An aspartate sits on a helix of the target, a bacterial YafQ family toxin from a type II toxin-antitoxin system, with hydrophobic side chains and a strand nearby. A 120-residue nanobody is modelled against this site.

Target sequence: MYKIKILKGYKKQYKKLSVDNQMLVDNIVQKLANNERLEEKYQDHKLKGEYKDFRECHIKPDLLLVYQKQENLLILTCVSVGSHSDLFG

Starting nanobody: QWQLVESGGGLVQAGGSLRLSCTASGFTLGDFHMAWYRQTAGNEREWVAFIRKDGSAYYAKSVKGRFTISRDNAKNTVYLQMNSLKPEDTAVYYCATREIRGDTYDIGHWGQGTPVTVSS

Backbone model:
Amino acid sequence: MYKIKILKGYKKQYKKLSVDNQMLVDNIVQKLANNERLEEKYQDHKLKGEYKDFRECHIKPDLLLVYQKQENLLILTCVSVGSHSDLFG
Amino acid sequence: QWQLVESGGGLVQAGGSLRLSCTASGFTLGDFHMAWYRQTAGNEREWVAFIRKDGSAYYAKSVKGRFTISRDNAKNTVYLQMNSLKPEDTAVYYCATREIRGDTYDIGHWGQGTPVTVSS
């Protein structure tokens, strides 16, 4: 469905995650790449300001995924992943 | 074309054992970390076991001590040995690749799944 692309920051952050968290993240990324609707508990939403072209979802309360979908190109870009402090702190 | 084919599922009595196989074609399985997942109707797919390229294995708490993941790169195959099976292990079992290469992501390769039913 969507081709998955990753940024270097995402790759670095992903490698630091526990195996359990990596598996959870991968499942959500796969759902997004297949254009599947995320359940409400993941709180998927657009970011504001300078990040307005990106979306964020909550895989766990303190495990966030920041991504971008370019529908016209069918590209899903994984931008960053980690805790609130890892991403924004 | 890249394919993963799961096999070895079936009906088994509680306490029994099954061995699942996942054979890759179109790519070298040894270049990837690999995982087994399972899914019951109406639920999200959950991870079961994970094996790195170097052979290091990890398990979900619900199966630790009962399931063993292994790989045979010469046969381009990953295995899941399932012992002491319980009715709650009833699911469709899937294998998948788990490697990030360069600026692309190779987690989208899944098999069609193999159903496992554990009767009480």

Numbering runs sequentially along each chain, not by an antibody scheme. The aspartate is target Asp26, and the nanobody's CDR3 loop reaches across it to the strand while CDR2 and framework residues cover the adjoining helical surface. All structures and binding effects here come from computation, not measurement. Each candidate makes substitutions in the running best, initially the starting nanobody, and these lie in CDR3 unless noted.

Binder Ile100 rests against target Ile6, Lys11 and Tyr14, while binder Asp103 pairs backbones with Ile6. Does I100D/D103F affect binding?

Prediction: It seems to, and binding weakens. The candidate cannot be placed reliably on the target. Putting a charge on a largely hydrophobic patch may be costly, though the two substitutions cannot be separated.

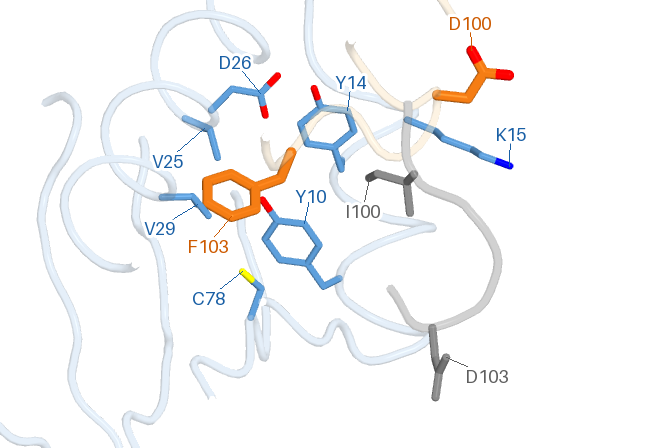
I100D/D103F is overlaid on the earlier pose near target Tyr14 and Asp26, with old side chains gray, new ones orange and target residues blue. Each close-up shows one of several predicted models, with close polar atoms joined by dashes; a bond that most other predictions lack is treated as absent in the text.

Binder Arg98 touches target Met23 and forms a salt bridge with Asp26. Binder Thr104 grazes the strand, Tyr105 lies among hydrophobic residues and hydrogen-bonds to target Tyr10 and Asp26, and CDR1's Gly30 has no steady contact. Does G30S/R98K/T104Y/Y105L make a stronger binder or a weaker one?

Prediction: A much stronger one, which becomes the running best. Lys98 keeps the salt bridge and hydrogen-bonds to target Tyr14, Tyr104 lies along target Lys3, Ile4 and Lys5, and Leu105 pairs backbones with Ile4. Ser30 has no steady partner. Closer pairing with the strand plausibly helps, but no substitution can take sole credit.

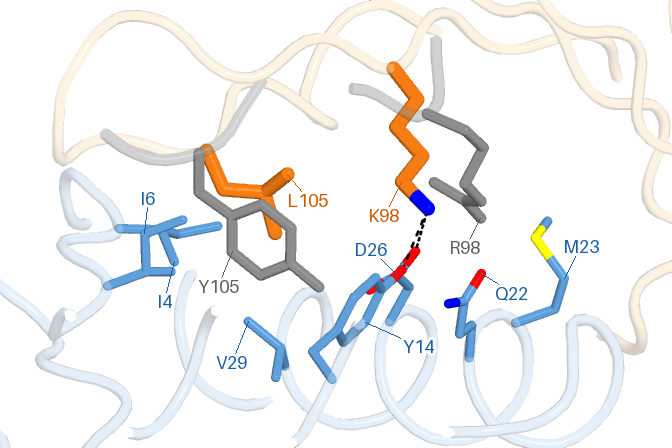
Y105L and R98K are shown with target Ile4, Tyr14 and Asp26.

Binder Ile100 now touches target Ile6, binder Tyr104 and Leu105 line the strand, and Gly108 brushes target Gln30. How is binding affected by I100M/Y104I/L105Y/G108L?

Prediction: Very negatively, and no dependable complex emerges. Removing the ring at 104 while adding bulk at 105 and 108 may upset the loop's fit.

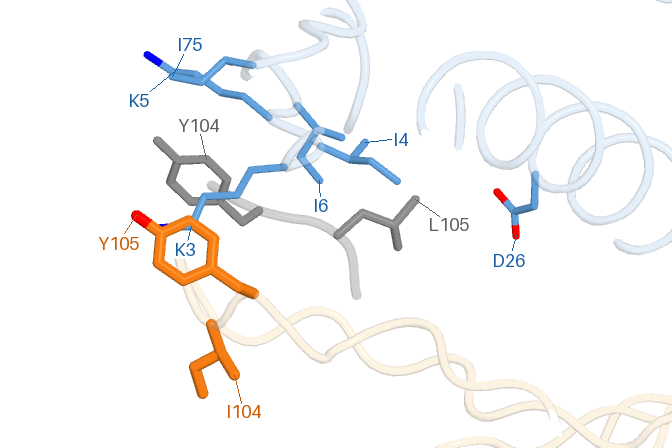
L105Y and Y104I are overlaid on the earlier pose beside target Lys3, Ile4 and Lys5.

Binder Ile100 still meets target Ile6, and binder Ile107 contacts target Ile4, Asp26 and Gln30. What is the impact of I100F/I107L on binding strength?

Prediction: It increases, and both substitutions are carried forward. Phe100 reaches target Lys11 and Tyr14 as well as Ile6, while Leu107 adds target Val29. Backbone hydrogen bonds to target Lys11 and Gln30 are lost, so fuller hydrophobic packing probably outweighs them.

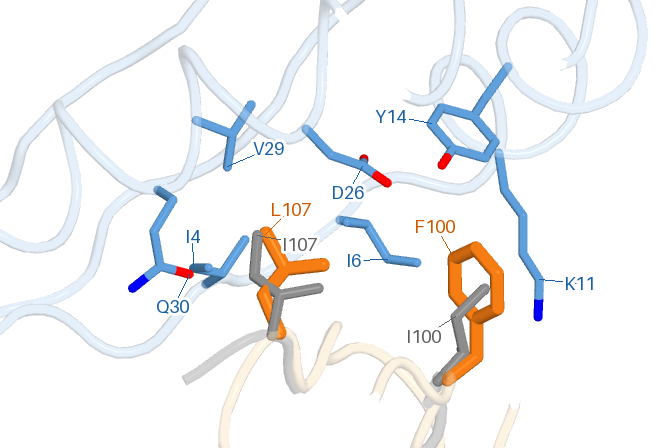
I100F and I107L appear among target Ile6, Lys11, Tyr14 and Val29.

Binder Lys98 bonds to target Tyr14 and Asp26, and binder Phe100 covers target Ile6, Lys11 and Tyr14. How does K98V/F100Q alter recognition of the target?

Prediction: Recognition worsens sharply, leaving the binding geometry uncertain. Valine cannot form the salt bridge and glutamine lacks the ring's nonpolar face, so either could be responsible.

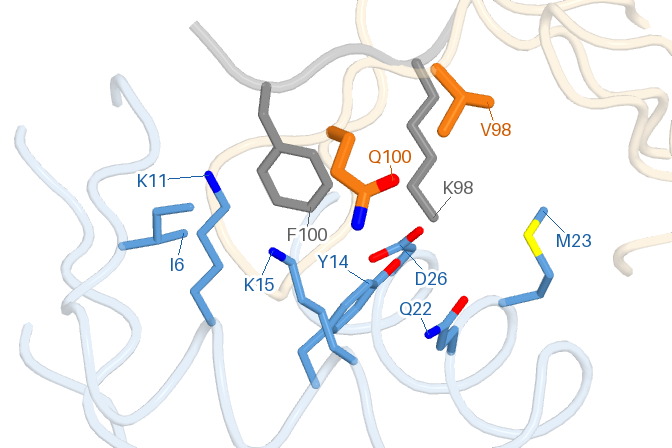
K98V/F100Q is superimposed on the earlier pose near target Ile6, Tyr14 and Asp26.

CDR1's Ala35 skims target Met23, CDR2's Tyr58 leans on target Val19, and binder Asp103 and Leu105 pair with the strand. Which direction does binding move with A35R/Y58N/D103Q/L105D?

Prediction: Steeply downward, with no trustworthy placement. An aspartate beside target Ile4 and a bulky arginine near Met23 are both plausible causes.

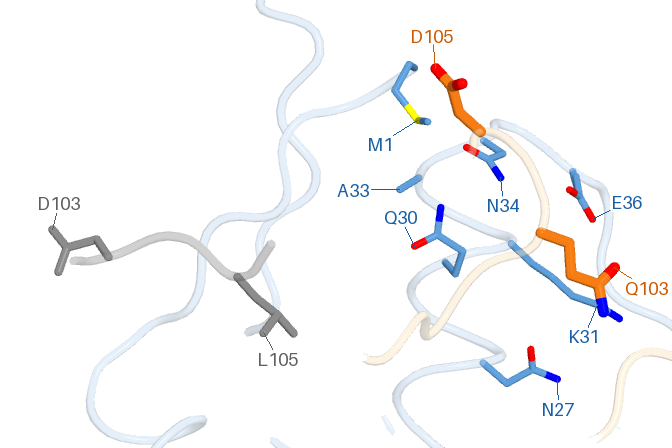
L105D and D103Q are overlaid on the earlier pose, with target Asn27, Gln30 and Lys31 drawn.

Binder Asp103 bonds to target Ile6 through its backbone, and binder Leu107 nestles among target Ile4, Asp26, Val29 and Gln30. Does D103L/L107D affect binding?

Prediction: It appears to, and binding weakens greatly. No clear pose results. Leucine could still make the backbone bond, so suspicion falls more on Asp107, which brings negative charge toward hydrophobic residues and target Asp26.

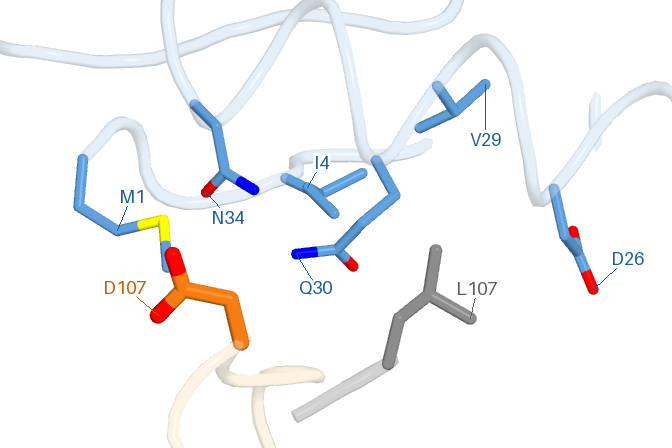
L107D is set on the earlier pose among target Ile4, Asp26, Val29 and Gln30.

Binder Tyr104 spans target Lys3, Ile4 and Lys5, while binder Leu107 sits between strand and helix. Is Y104T/L107P stronger or weaker than the running best?

Prediction: Far weaker, and its position on the target is unresolved. Threonine offers less surface, and proline restricts the backbone, which may distort the loop.

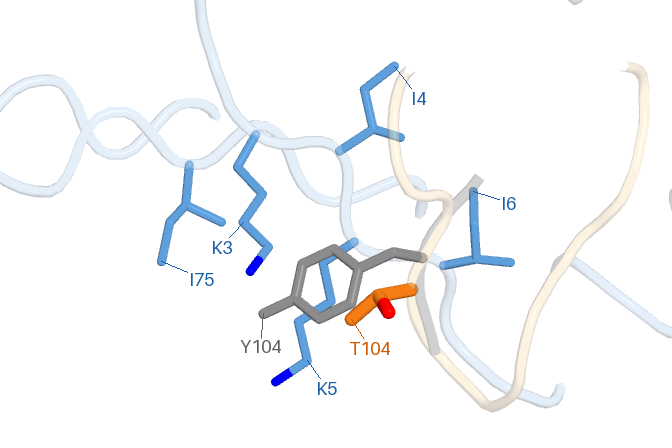
Y104T is shown beside target Lys3, Ile4 and Lys5.

Binder Lys98 lies against target Tyr14, hydrogen-bonds to it and forms a salt bridge with Asp26. How is binding affected by K98R alone?

Prediction: Negatively, by a wide margin. Arg98 keeps both polar links and trades packing against target Tyr14 for Met23. These contacts hardly explain so large a loss, though lysine's smaller charged tip may fit better.

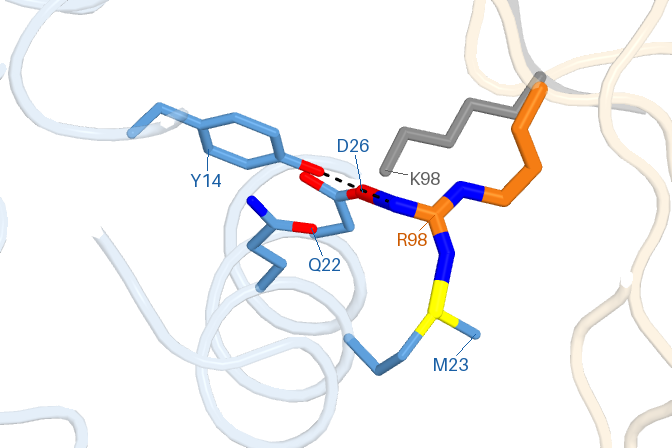
K98R appears with target Tyr14, Gln22, Met23 and Asp26.

Binder Lys98 holds target Tyr14 and Asp26, while binder Asp103, Tyr104 and Leu105 follow the strand. What does K98S/D103Y/Y104I/L105V do to binding strength?

Prediction: It decreases severely, and no convincing complex forms. Serine gives up the charge while isoleucine and valine reshape the surface facing the strand, so several losses may add together.

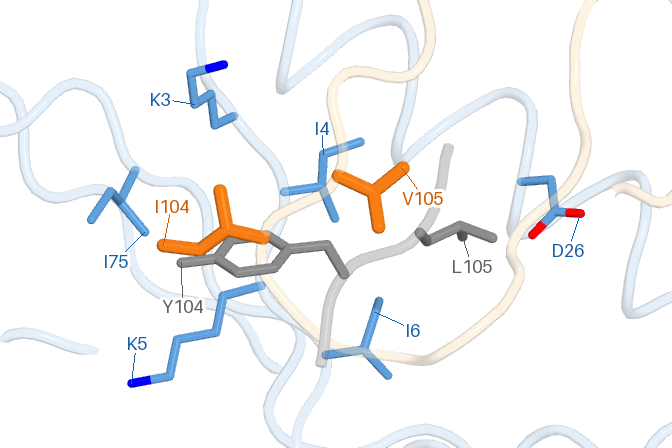
Y104I and L105V are shown along target Lys3, Ile4, Lys5 and Ile6.

CDR2's Tyr58 touches target Val19, binder Lys98 pairs with target Asp26, and binder Tyr104 and Leu105 both meet target Ile4. How does Y58W/K98Y/Y104E/L105H alter recognition?

Prediction: It becomes much worse, with no reliable contacts to inspect. Losing the salt bridge and making the strand-facing residues more polar are likely contributors.

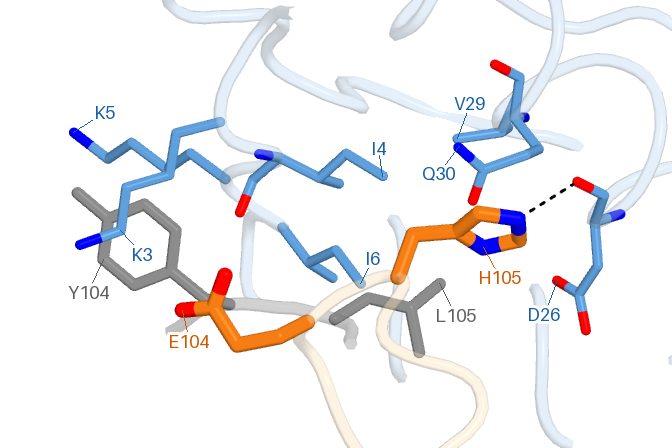
L105H and Y104E appear near target Lys3, Ile4, Lys5 and Asp26.

Binder Phe100, Tyr104, Leu105 and Leu107 together cover the target's strand, Tyr14 and Val29. Which way does binding move with F100Y/Y104F/L105D/L107Q?

Prediction: Far downward, and the pose is uncertain. Both aromatic substitutions keep a ring, so replacing the leucines with polar residues seems the likelier cause.

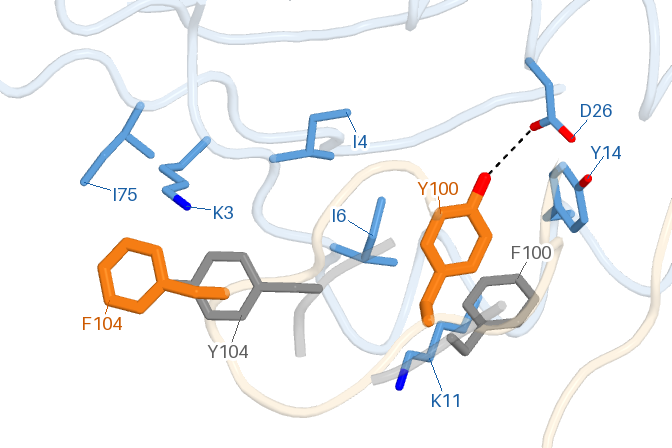
F100Y and Y104F are drawn with target Lys3, Ile6, Lys11 and Tyr14.

Binder Glu99 makes no lasting contact with the target. Does E99R affect binding?

Prediction: It seems to, and binding improves, giving a new running best. Arg99 has no lasting contact either, but binder Gly108 gains a backbone hydrogen bond to target Gln30 and framework Trp110 settles against that residue, while binder Phe100 leaves target Lys11. The benefit is presumably indirect, through loop shape or overall charge.

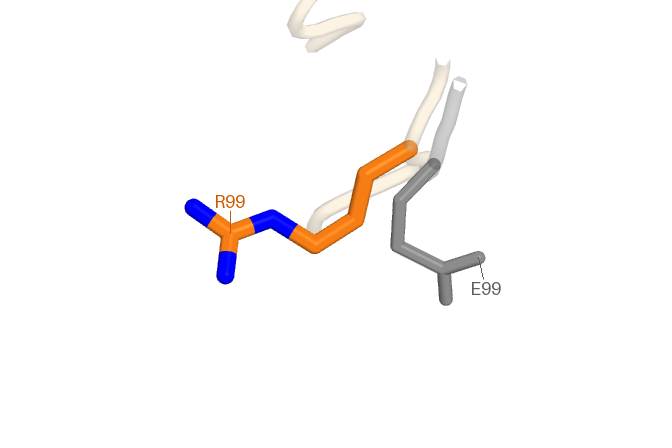
E99R is shown with no target residue near enough to draw.

Binder Lys98 links target Tyr14 and Asp26, and binder Leu107 touches target Ile4, Asp26, Val29 and Gln30. Is K98R/L107I a stronger binder or a weaker one?

Prediction: A weaker one. Arg98 retains the polar links, but Ile107 reaches only target Gln30. Reduced packing may contribute, although arginine was already unfavorable by itself.

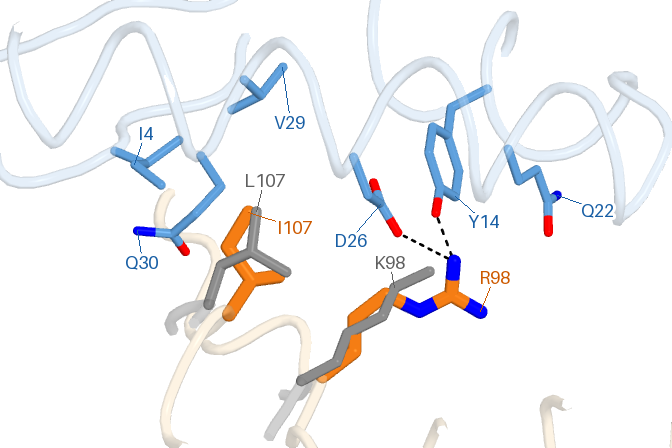
K98R/L107I appears among target Tyr14, Asp26, Val29 and Gln30.

Binder Tyr104 lies against target Lys3 and Lys5, with binder Leu107 beside target Ile4 and Val29. How is binding affected by Y104E/L107K?

Prediction: Very negatively, with no well-defined placement. Glutamate might seem suited to two lysines, but a ring may cover their hydrocarbon stems better. Lys107 also puts charge in a partly hydrophobic spot, so the cause is ambiguous.

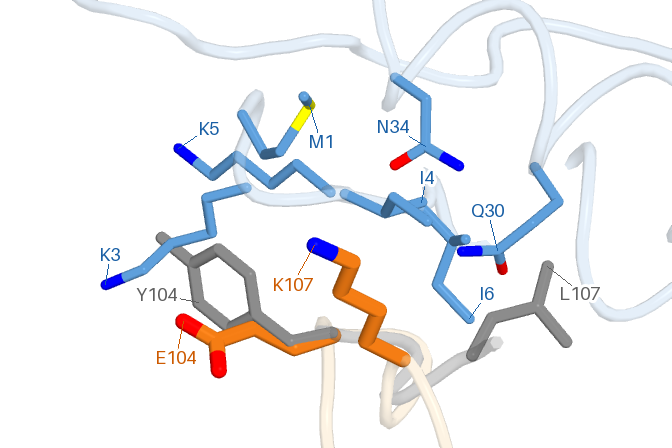
Y104E/L107K is shown near target Lys3, Ile4, Lys5 and Gln30.

With binder Tyr104 still on the target's strand lysines and binder Leu107 between strand and helix, what is the impact of Y104D/L107Y?

Prediction: Binding strength decreases greatly. Tyr107 touches target Ile4 and Val29, but Asp104 finds no steady partner, and backbone hydrogen bonds to target Ile4 and Gln30 disappear. This suggests the loop has slipped partly off the strand.

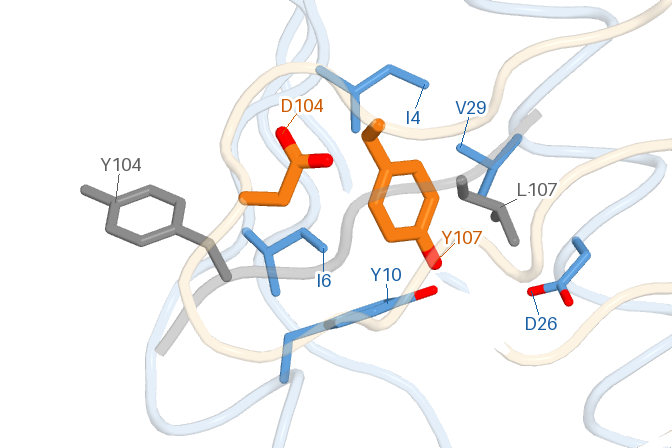
Y104D/L107Y is drawn near target Ile4, Tyr10 and Val29, with the old binder laid onto the new pose.

Binder Asp106 has no steady partner, and binder Gly108 makes a backbone hydrogen bond to target Gln30. How does D106E/G108D alter recognition?

Prediction: Recognition improves, and this becomes the running best. Glu106 stays unengaged and Asp108 only brushes target Met1. Binder Leu107 takes over the bond to target Gln30 while losing Asp26 and Val29. The contacts do not clearly explain the gain.

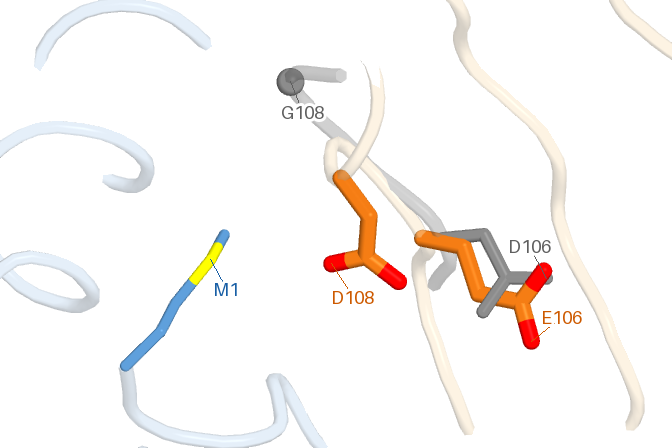
D106E/G108D appears near target Met1, with the old binder laid onto the new pose.

Binder Lys98 bonds to target Tyr14 and Asp26, Phe100 covers target Ile6 and Tyr14, Leu105 pairs with target Ile4, and Asp108 grazes target Met1. Which direction does binding move with K98R/F100M/L105Y/D108L?

Prediction: Sharply downward. Arg98 keeps the polar links, Met100 adds target Lys11, Tyr105 adds hydrogen bonds to target Tyr14 and Asp26, and Leu108 stays peripheral. The richer contacts do not account for the loss. Arginine may again be costly, and Tyr105 may compete for its partners.

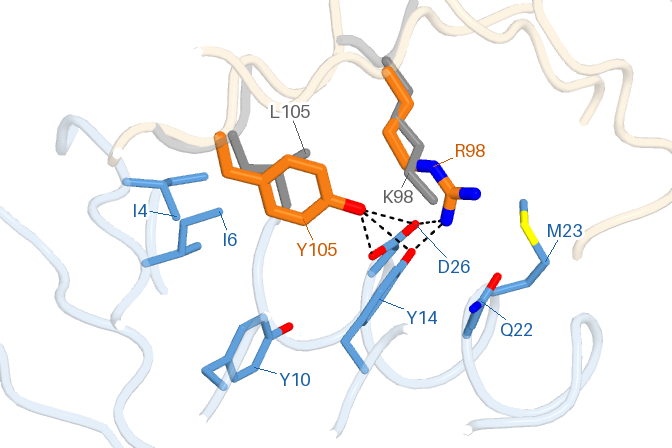
L105Y and K98R are shown with target Ile4, Ile6, Tyr14 and Asp26.

The best design overall carries G30S/R98K/E99R/I100F/T104Y/Y105L/D106E/I107L/G108D. It is predicted to bind far better than the starting nanobody, with a confidently modelled interface.

Final sequence: QWQLVESGGGLVQAGGSLRLSCTASGFTLSDFHMAWYRQTAGNEREWVAFIRKDGSAYYAKSVKGRFTISRDNAKNTVYLQMNSLKPEDTAVYYCATKRFRGDYLELDHWGQGTPVTVSS

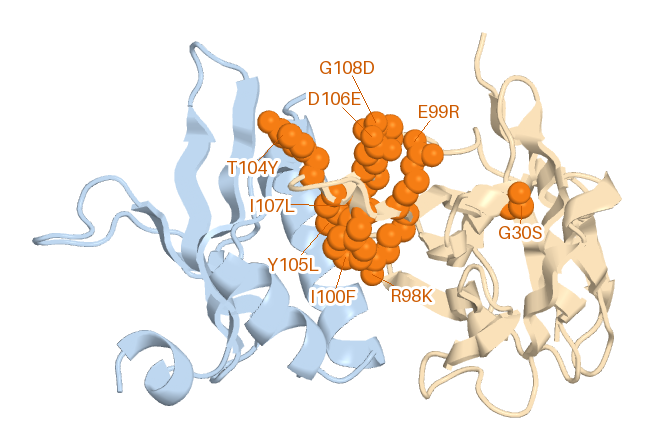
The final complex shows the target in pale blue and the binder in pale orange, with side chains that differ from the start as orange spheres.

What does this target want from a binder? The predictions favor a CDR3 that runs along the target's strand, with binder residues 103 and 105 pairing backbones with target Ile6 and Ile4. They favor lysine at binder position 98 to link target Asp26 and Tyr14, where even arginine does much worse. Around these anchors they favor phenylalanine at 100, tyrosine at 104 and leucines at 105 and 107, although those preferences come from grouped substitutions. Arginine at 99 and the pair Glu106 and Asp108 also help the modelled binder despite little direct contact.

The rest of the modelled interface uses unchanged binder residues: Glu44 meets target Lys31 and Tyr42, Arg45 meets target Asn27, Trp47, Phe50 and Tyr58 cover target Val19, Asp20 and Met23, and Trp110 rests on target Gln30.

The predictions disfavor candidates that replace binder Lys98, strip the ring from 104, or put charged or strongly polar side chains at 100, 105 or 107. They also caution against choosing a design simply because it makes more contacts.